Researcher: The target is a YbaB/EbfC family DNA-binding protein from Mycolicibacterium: MDGVYDYPGHEVEEVADDGFGAIDGEGEPEDEEQIPVVQVINPPGTVTVTAYLNGSVAQVELDPKVTMLTEAQLADEIRFVAGVAAKRATAVVHVGTVNMLVEQGMDFREARDFVGTNMPFATPEQAGEADRALIARHSER

The starting nanobody, numbered sequentially, is: QVQLVETGGGLVQPGGSLRLSCTASGFIFSNSIMTWYRQAPGKQRELVAVIIIFFDATNYTDSVRGRFTISRDNTKNMVYLQMNSLKPEDTAVYYCNVFNTDSWGQGTQVTVSS

Folding the sequences together gives this model.
Amino acid sequence: MDGVYDYPGHEVEEVADDGFGAIDGEGEPEDEEQIPVVQVINPPGTVTVTAYLNGSVAQVELDPKVTMLTEAQLADEIRFVAGVAAKRATAVVHVGTVNMLVEQGMDFREARDFVGTNMPFATPEQAGEADRALIARHSER
Amino acid sequence: QVQLVETGGGLVQPGGSLRLSCTASGFIFSNSIMTWYRQAPGKQRELVAVIIIFFDATNYTDSVRGRFTISRDNTKNMVYLQMNSLKPEDTAVYYCNVFNTDSWGQGTQVTVSS
């Protein structure tokens, strides 16, 4: 298991791309500098999805090798990778929020339960399951 | 100590809009989770909307989703509730609150009536 499941781990310990500080490339309002993003690349490297921390898609990038897929296969792959990106992105917020509450003195289990009940975020466990499902989808050979 | 002041309530016709404001002090605003609750006569206080200030991440109870928008202004330490397409069942006293505190303001009355 990677570091995504370790709530006390504020450090970036997973091998995936940095989930914070990714490029947004556009001008922004003066009261916000950059919009953080999460990027997920499928194992073949053919589909890359960049998601905002609320889970919405910022960008989809396709490698020319995707022309080996039918339109239906490509659509399904994009949907799958985007789902993983959303879960990873919202799990970052989940962990960050829980850590913030604990640093302010809240009990860990209470903080975790509050976030899980009241916010539409993936848990770190769900994000890990999504990552493994993406790998398994492409590792049957 | 945490202090909360709600403003912006009033009488409005069905389908109308109001914008509630919450001025907050006595805590580190950027690290807080701010909530709006409402309490109608004879009913339990219910959560309406939540915002995690640092992440600008929001959620809503189902009955207001798509009609209400919670937002914040970090420079003024203020939280807002934009309420559109108001219905008679939205009539209540609205309170803002800082999660994990027992501090409450006086609230602001919203009345939706023909």
């Amino acid at each position: 298991m990677d570091g995504v499941y370790d709530y006390p781990g504020h450090e970036v310990e997973e091998v995936a791309d940095d989930g914070f500080g990714a490029i947004d490339g556009e001008g922004e309002p003066e009261d916000e500098e950059q919009i953080p993003v999460v990027q997920v690349i499928n194992p073949p490297g053919t589909v890359t999805v960049t998601a905002y921390l609320n889970g919405s898609v910022a960008q989809v990038e396709l490698d020319p090798k995707v022309t080996m897929l039918t339109e239906a296969q490509l659509a399904d792959e994009i949907r799958f990778v985007a789902g993983v990106a959303a879960k990873r992105a919202t799990a970052v917020v989940h962990v960050g929020t829980v850590n913030m509450l604990v640093e302010q003195g809240m009990d860990f289990r209470e903080a975790r339960d509050f976030v899980g009940t009241n916010m539409p975020f993936a848990t770190p466990e769900q994000a890990g399951e999504a990552d493994r499902a993406l790998i398994a989808r492409h590792s049957e050979r | 100590q945490v202090q909360l002041v709600e403003t912006g309530g009033g009488l409005v016709q069905p389908g109308g809009s109001l914008r509630l404001s919450c001025t907050a002090s006595g805590f580190i605003f950027s690290n807080s989770i701010m909530t709006w609750y409402r309490q109608a006569p004879g009913k339990q206080r219910e959560l309406v909307a939540v915002i995690i200030i640092f992440f600008d991440a929001t959620n809503y109870t189902d009955s207001v989703r798509g009609r209400f928008t919670i937002s914040r202004d970090n420079t003024k330490n203020m939280v807002y509730l934009q309420m559109n397409s108001l219905k008679p069942e939205d009539t209540a006293v609205y309170y803002c609150n800082v999660f994990n505190t027992d501090s409450w303001g006086q609230g602001t009355q919203v009345t939706v009536s023909s």

Modeller: Every structure here is a computed model, and every binding outcome is a prediction rather than a measurement.

Researcher: What does F55I+N100R do in the first round?

Modeller: It is predicted to bind worse, so the starting design remains the incumbent. In CDR2, F55 lies against the target's L53, V93 and G96, whereas isoleucine only grazes V93 and F121. In CDR3, R100 keeps contact with target M106 and adds a hydrogen bond to the G105 backbone. Losing the ring may outweigh that gain, though the substitutions aren't separated.

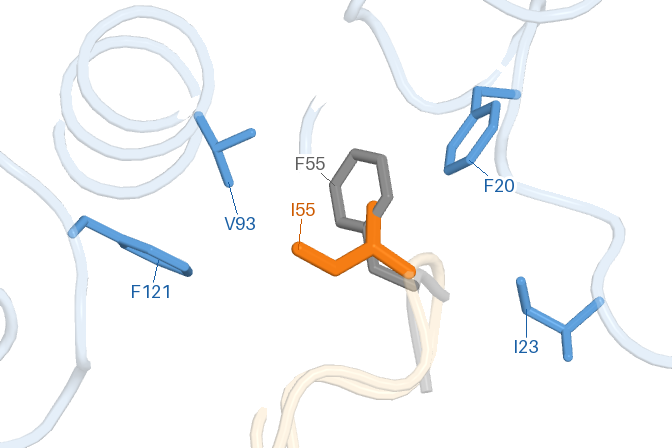
F55I near target V93 and F121, with the old binder overlaid on the new pose, the old side chain gray, the new one orange and target residues blue. Dashes in these pictures mark polar contacts in a single prediction; only those that persist from model to model count as bonds in the text.

Researcher: And I33F, in CDR1?

Modeller: The predicted effect is negative, and it is dropped. I33 touches the target's L101 and F114, and phenylalanine adds T97, V115 and M119. Extra contacts don't explain a loss, but the ring may be too bulky here.

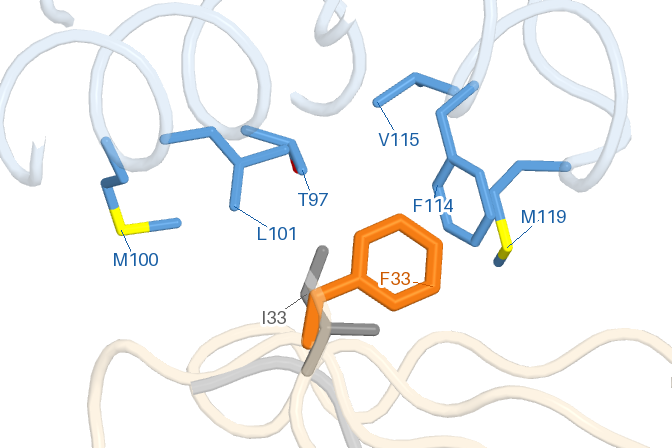
I33F with target T97, L101, F114, V115 and M119.

Researcher: What about F99P, in CDR3?

Modeller: That is predicted to be beneficial and becomes the incumbent. Proline keeps the target's L101 and F114 but gives up M106. The binder resettles, with its I33 trading target F114 for T97 and its framework L47 reaching target N118. Removing the ring may allow a better fit, although the contacts alone don't establish why.

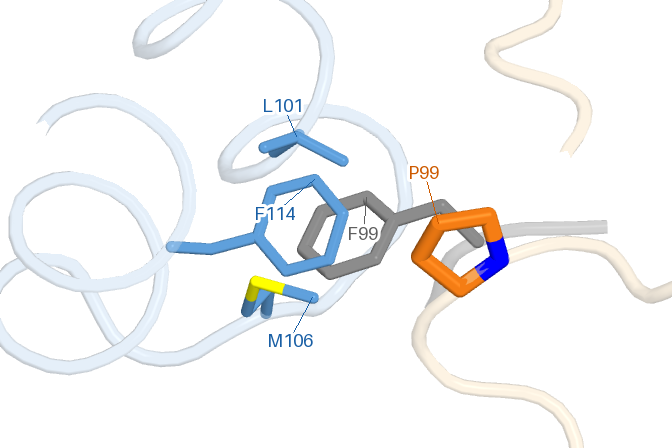
F99P with target L101, M106 and F114, the old binder overlaid on the new pose.

Researcher: How does N31R+F55Y fare?

Modeller: The pair is predicted to bind better and is carried forward. In CDR1, R31 preserves the backbone hydrogen bond with target Q104, rests against M100 and forms a salt bridge with E103. Y55 covers the same target residues as the phenylalanine it replaces: L53, V93, G96 and M100. The charge pairing is a plausible cause, but neither substitution appears alone.

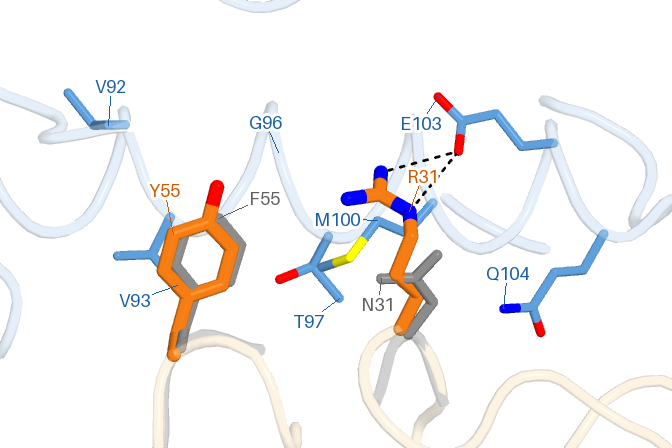
N31R+F55Y with target V93, G96, M100, E103 and Q104, the old binder overlaid on the new pose.

Researcher: Next is N59H, in CDR2.

Modeller: It is predicted to be deleterious, so N59 stays. Histidine still touches the target's N118, M119 and P120, but loses asparagine's hydrogen bond to the N118 backbone. The binder's N100 also loses its bond to the target's Q104 backbone. I infer that the small amide offers a geometry the ring cannot match.

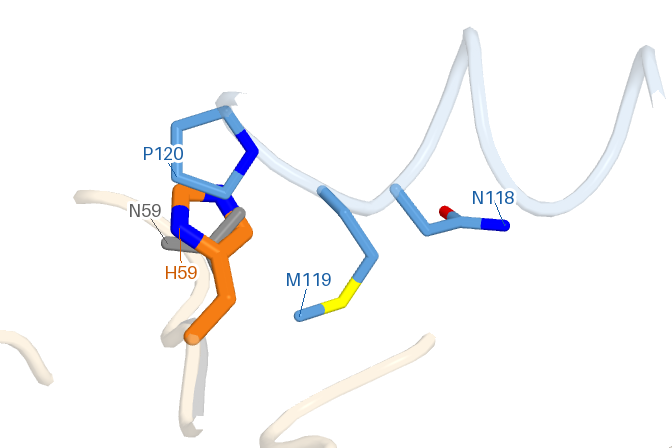
N59H with target N118, M119 and P120.

Researcher: What happens with Y55W?

Modeller: The predicted effect is strongly negative, and tyrosine is retained. Tryptophan keeps the target's L53, V93 and M100 and makes a hydrogen bond to T97, but leaves G96. Glycine exposes a flat patch of helix, which may suit a single ring better than the larger indole.

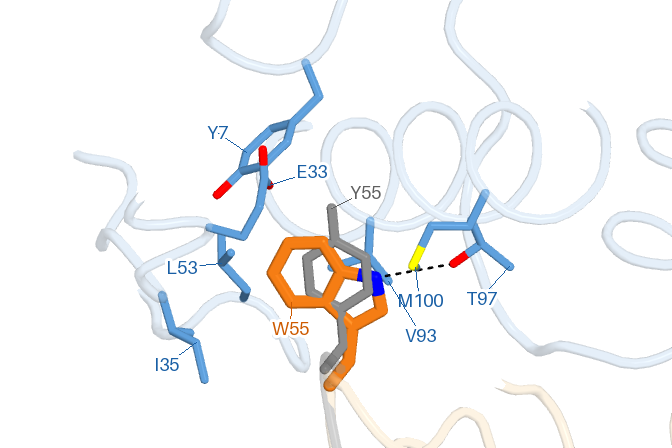
Y55W with target L53, V93, T97 and M100.

Researcher: And I52E+F54S+P99R+N100Q?

Modeller: This is predicted to be severely damaging and is discarded. In the incumbent's CDR2, I52 meets target T97, M119 and F121, and F54 meets target M100. In CDR3, P99 touches target F114, while N100 contacts target Q104 and M106. The variant cannot be placed reliably, so its contacts are unknown. Putting charged or polar groups against that greasy surface is one possible cause.

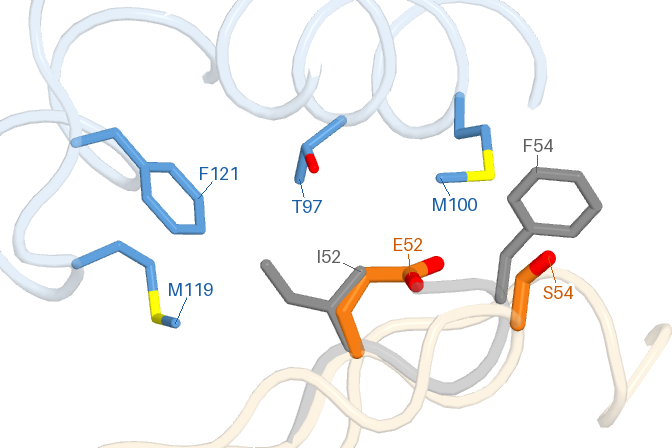
I52E+F54S with target T97, M100, M119 and F121, the variant overlaid on the earlier pose.

Researcher: What about R31H+N59Q?

Modeller: It is predicted to bind much worse, leaving the incumbent unchanged. No dependable arrangement emerges. Histidine is shorter than arginine and mostly uncharged, so it probably cannot sustain the salt bridge to target E103. Glutamine's extra length could spoil the bond to the target's N118 backbone. Either or both may be responsible.

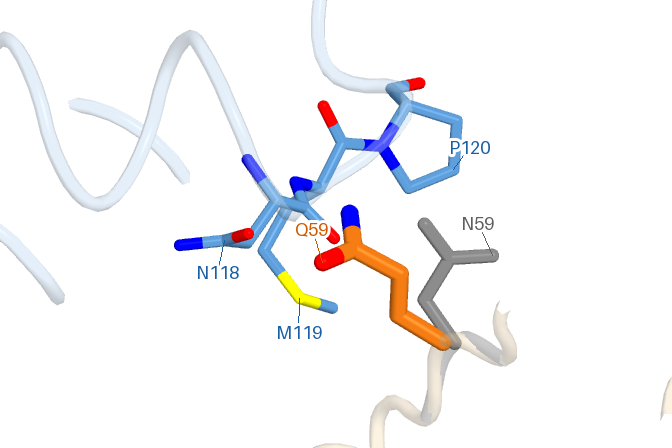
N59Q with target N118, M119 and P120, the variant overlaid on the earlier pose.

Researcher: How about I33V+P99K?

Modeller: These are predicted to be advantageous together and give a new incumbent. Where I33 touches target T97, L101 and F114, valine keeps only L101. Meanwhile P99, by now touching only target F114, becomes a lysine spanning L101, M106 and F114. Its flexible hydrocarbon stem can lie along hydrophobic residues, and the smaller valine may make room, but the credit can't be divided.

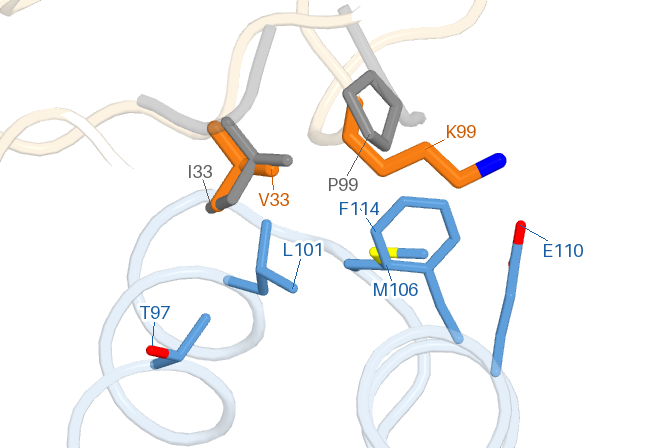
I33V+P99K with target T97, L101, M106, E110 and F114.

Researcher: And T101S, in CDR3?

Modeller: It is predicted to be neutral, and T101 stays. Neither side chain makes lasting contact with the target, which probably explains why losing a methyl group matters little.

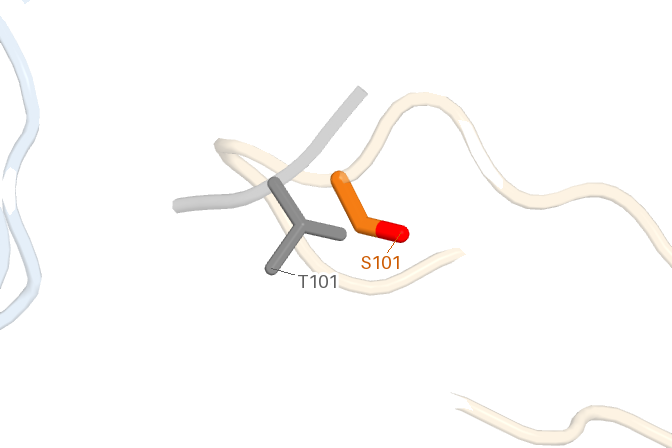
T101S, with no target residue near enough to draw.

Researcher: What does I52D+A57Y do?

Modeller: The predicted effect is heavily negative, so both are dropped. The model finds no trustworthy placement. Aspartate brings a charge where I52 nestles against target T97, M119 and F121, and tyrosine adds bulk where CDR2's A57 meets target F121. Charge burial and crowding are both possible causes.

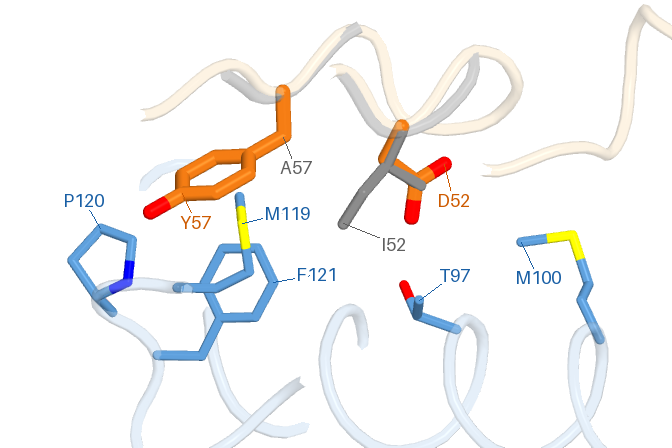
I52D+A57Y with target T97, M119 and F121, the variant overlaid on the earlier pose.

Researcher: And A57I?

Modeller: It is predicted to be tolerated, with essentially no change, so the incumbent stands. Isoleucine retains alanine's contact with target F121 and extends to N54 and V93. There seems to be room, but filling it brings no evident gain.

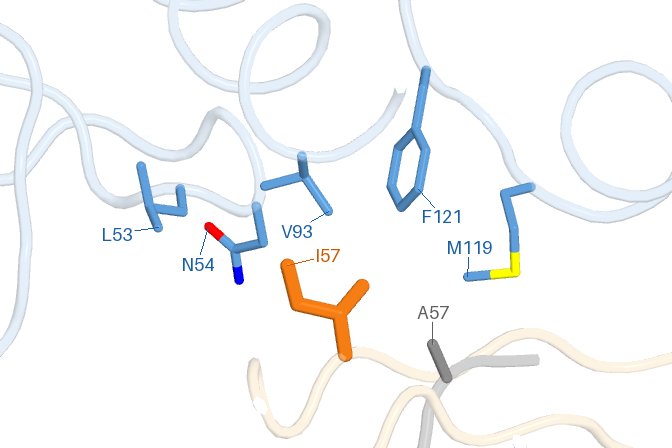
A57I with target N54, V93 and F121.

Researcher: How does Y55V+N100I fare?

Modeller: It is predicted to be highly deleterious and is set aside. Valine holds on to target L53 and V93 but loses tyrosine's contacts with F20, G96 and M100. I100 touches target Q104 just as the asparagine does, while the binder's R31 loses its salt bridge to E103. The missing ring and charge pair are likely contributors, though neither substitution is isolated.

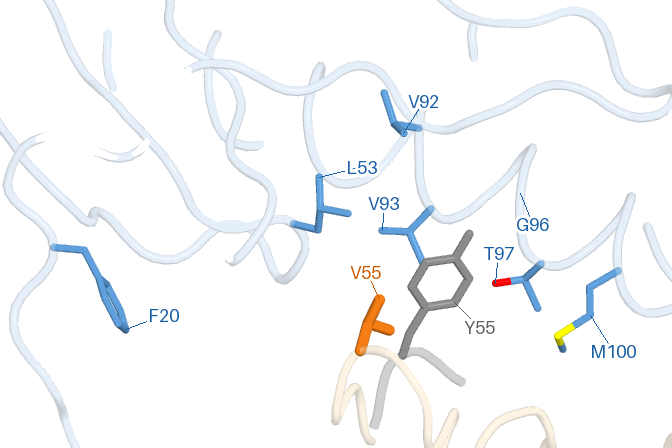
Y55V with target F20, L53, V93, G96 and M100.

Researcher: What about I52L+A57I+T58A+N100G?

Modeller: The combination is predicted to bind better and takes over as the incumbent. L52 keeps target T97, M119 and F121, and I57 again adds N54 and V93. A58, like the threonine before it, only brushes target M119. G100 gives up target Q104 and just grazes M106, and the binder's N59 lies less closely against N118. Since A57I alone is neutral, the gain presumably involves the others, but the contacts don't reveal how.

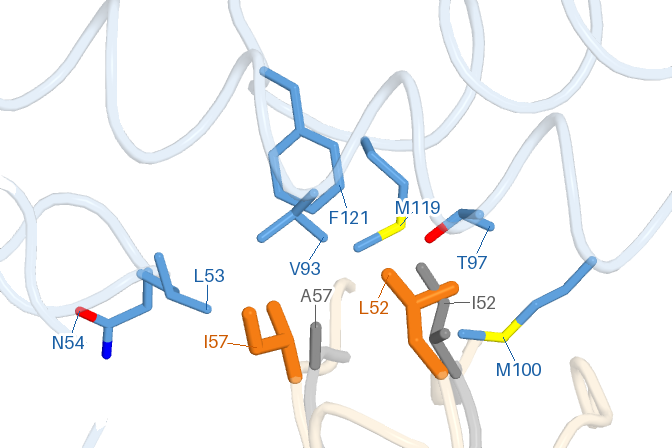
I52L+A57I with target N54, V93, T97, M119 and F121.

Researcher: And V50M+Y55V+N59L+G100L?

Modeller: That is predicted to be very damaging and isn't kept. In CDR2, M50 adds target M119 to valine's contact with F114, while L100 in CDR3 reaches target M106 and F114. However, V55 retains only target L53, and L59 trades the N118 backbone bond for contacts with P120 and F121. The binder moves, pulling its I57 off target F121 and its K99 off L101 and M106. The added hydrophobic contacts apparently cannot make up for these losses.

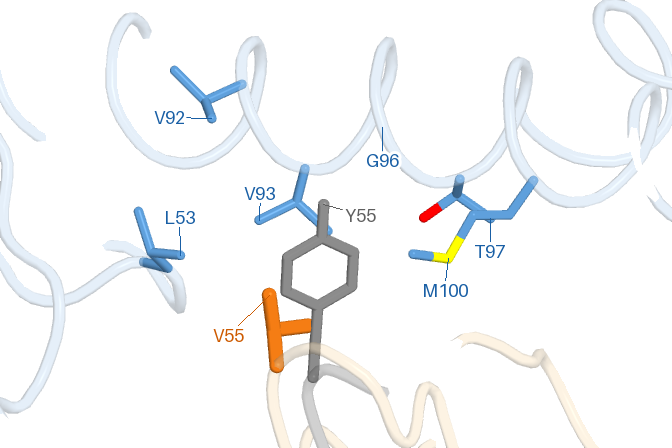
Y55V with target L53, V93, G96 and M100.

Researcher: What happens with S32K+V50P+I57T+N59R?

Modeller: It is predicted to bind far worse, so the incumbent holds. The complex is too uncertain to read new contacts from. S32 in CDR1 only skims target Q104, but V50, I57 and N59 engage target F114, F121 and N118 respectively. Proline could distort the binder's strand, threonine is less hydrophobic than isoleucine, and arginine may miss the backbone bond. None can be singled out.

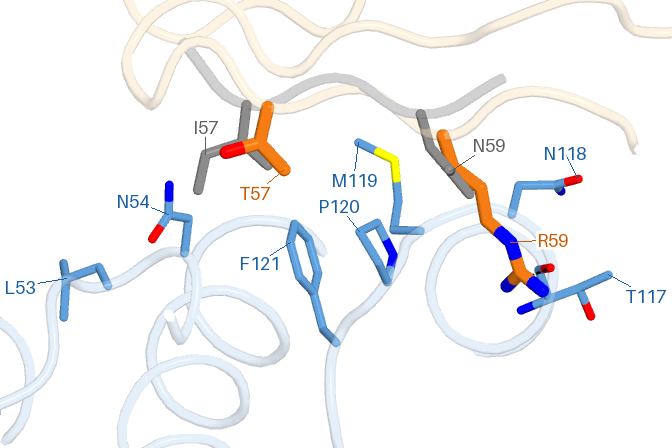
I57T+N59R with target N54, N118, M119 and F121.

Researcher: And V50I+L52S+F54E+I57N?

Modeller: The predicted effect is sharply negative, with no credible binding arrangement, and it is rejected. V50I is a conservative change beside target F114. The others put polar or charged groups where the binder's L52, F54 and I57 cover target M119, M100 and F121, which plausibly undermines the hydrophobic center of the interface.

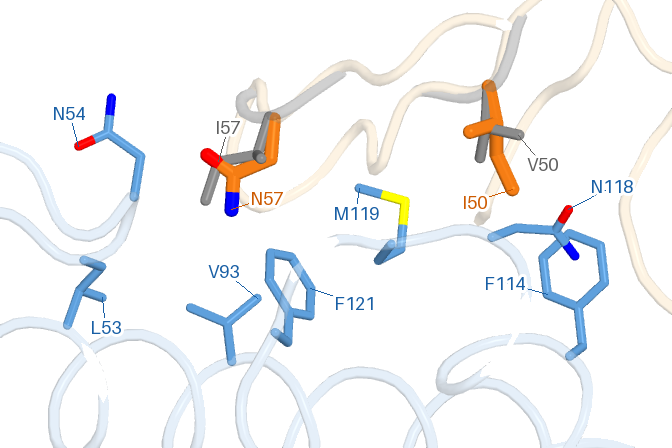
V50I+I57N with target N54, V93, F114 and F121, the variant overlaid on the earlier pose.

Researcher: Which design is best overall?

Modeller: The incumbent from round 14, which carries N31R+I33V+I52L+F55Y+A57I+T58A+F99K+N100G. It is predicted to bind far better than the start, with a confidently modelled interface. Its sequence is: QVQLVETGGGLVQPGGSLRLSCTASGFIFSRSVMTWYRQAPGKQRELVAVILIFYDIANYTDSVRGRFTISRDNTKNMVYLQMNSLKPEDTAVYYCNVKGTDSWGQGTQVTVSS

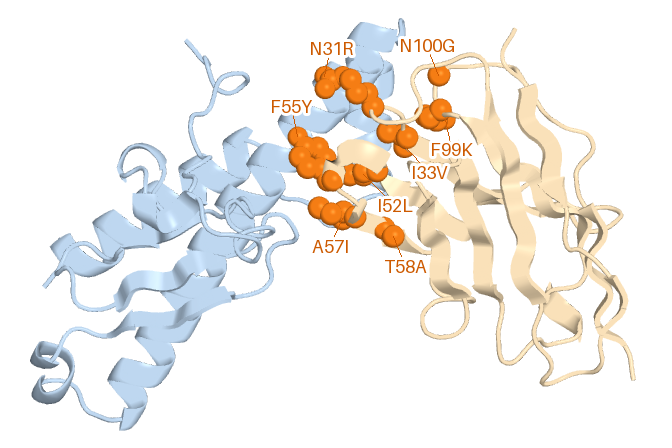
The whole final complex, with the target pale blue, the binder pale orange and side chains that differ from the start as orange spheres.

Researcher: So what does this target want from a binder?

Modeller: The predictions favor hydrophobic side chains of the right size, flanked by well-placed polar contacts. In CDR2, that means tyrosine or phenylalanine at 55 over target V93 and G96, and leucine or isoleucine at 52 against M119 and F121. The best design also has V50 against target F114 and F54 against M100, while 57 accepts alanine or isoleucine.

Along target L101, M106 and F114, the models favor a modest aliphatic residue at binder position 33, and proline or lysine at 99, the lysine being seen only with V33. At the edges, they favor the binder's R31 paired with target E103 and its N59 bonded to the N118 backbone. Binder position 100 needs no side chain in the best design.

They disfavor phenylalanine at 33, tryptophan at 55 and histidine at 59. Small branched residues at 55 and polar or acidic ones at 52 and 54 also look worth avoiding, though that evidence comes only from combined substitutions.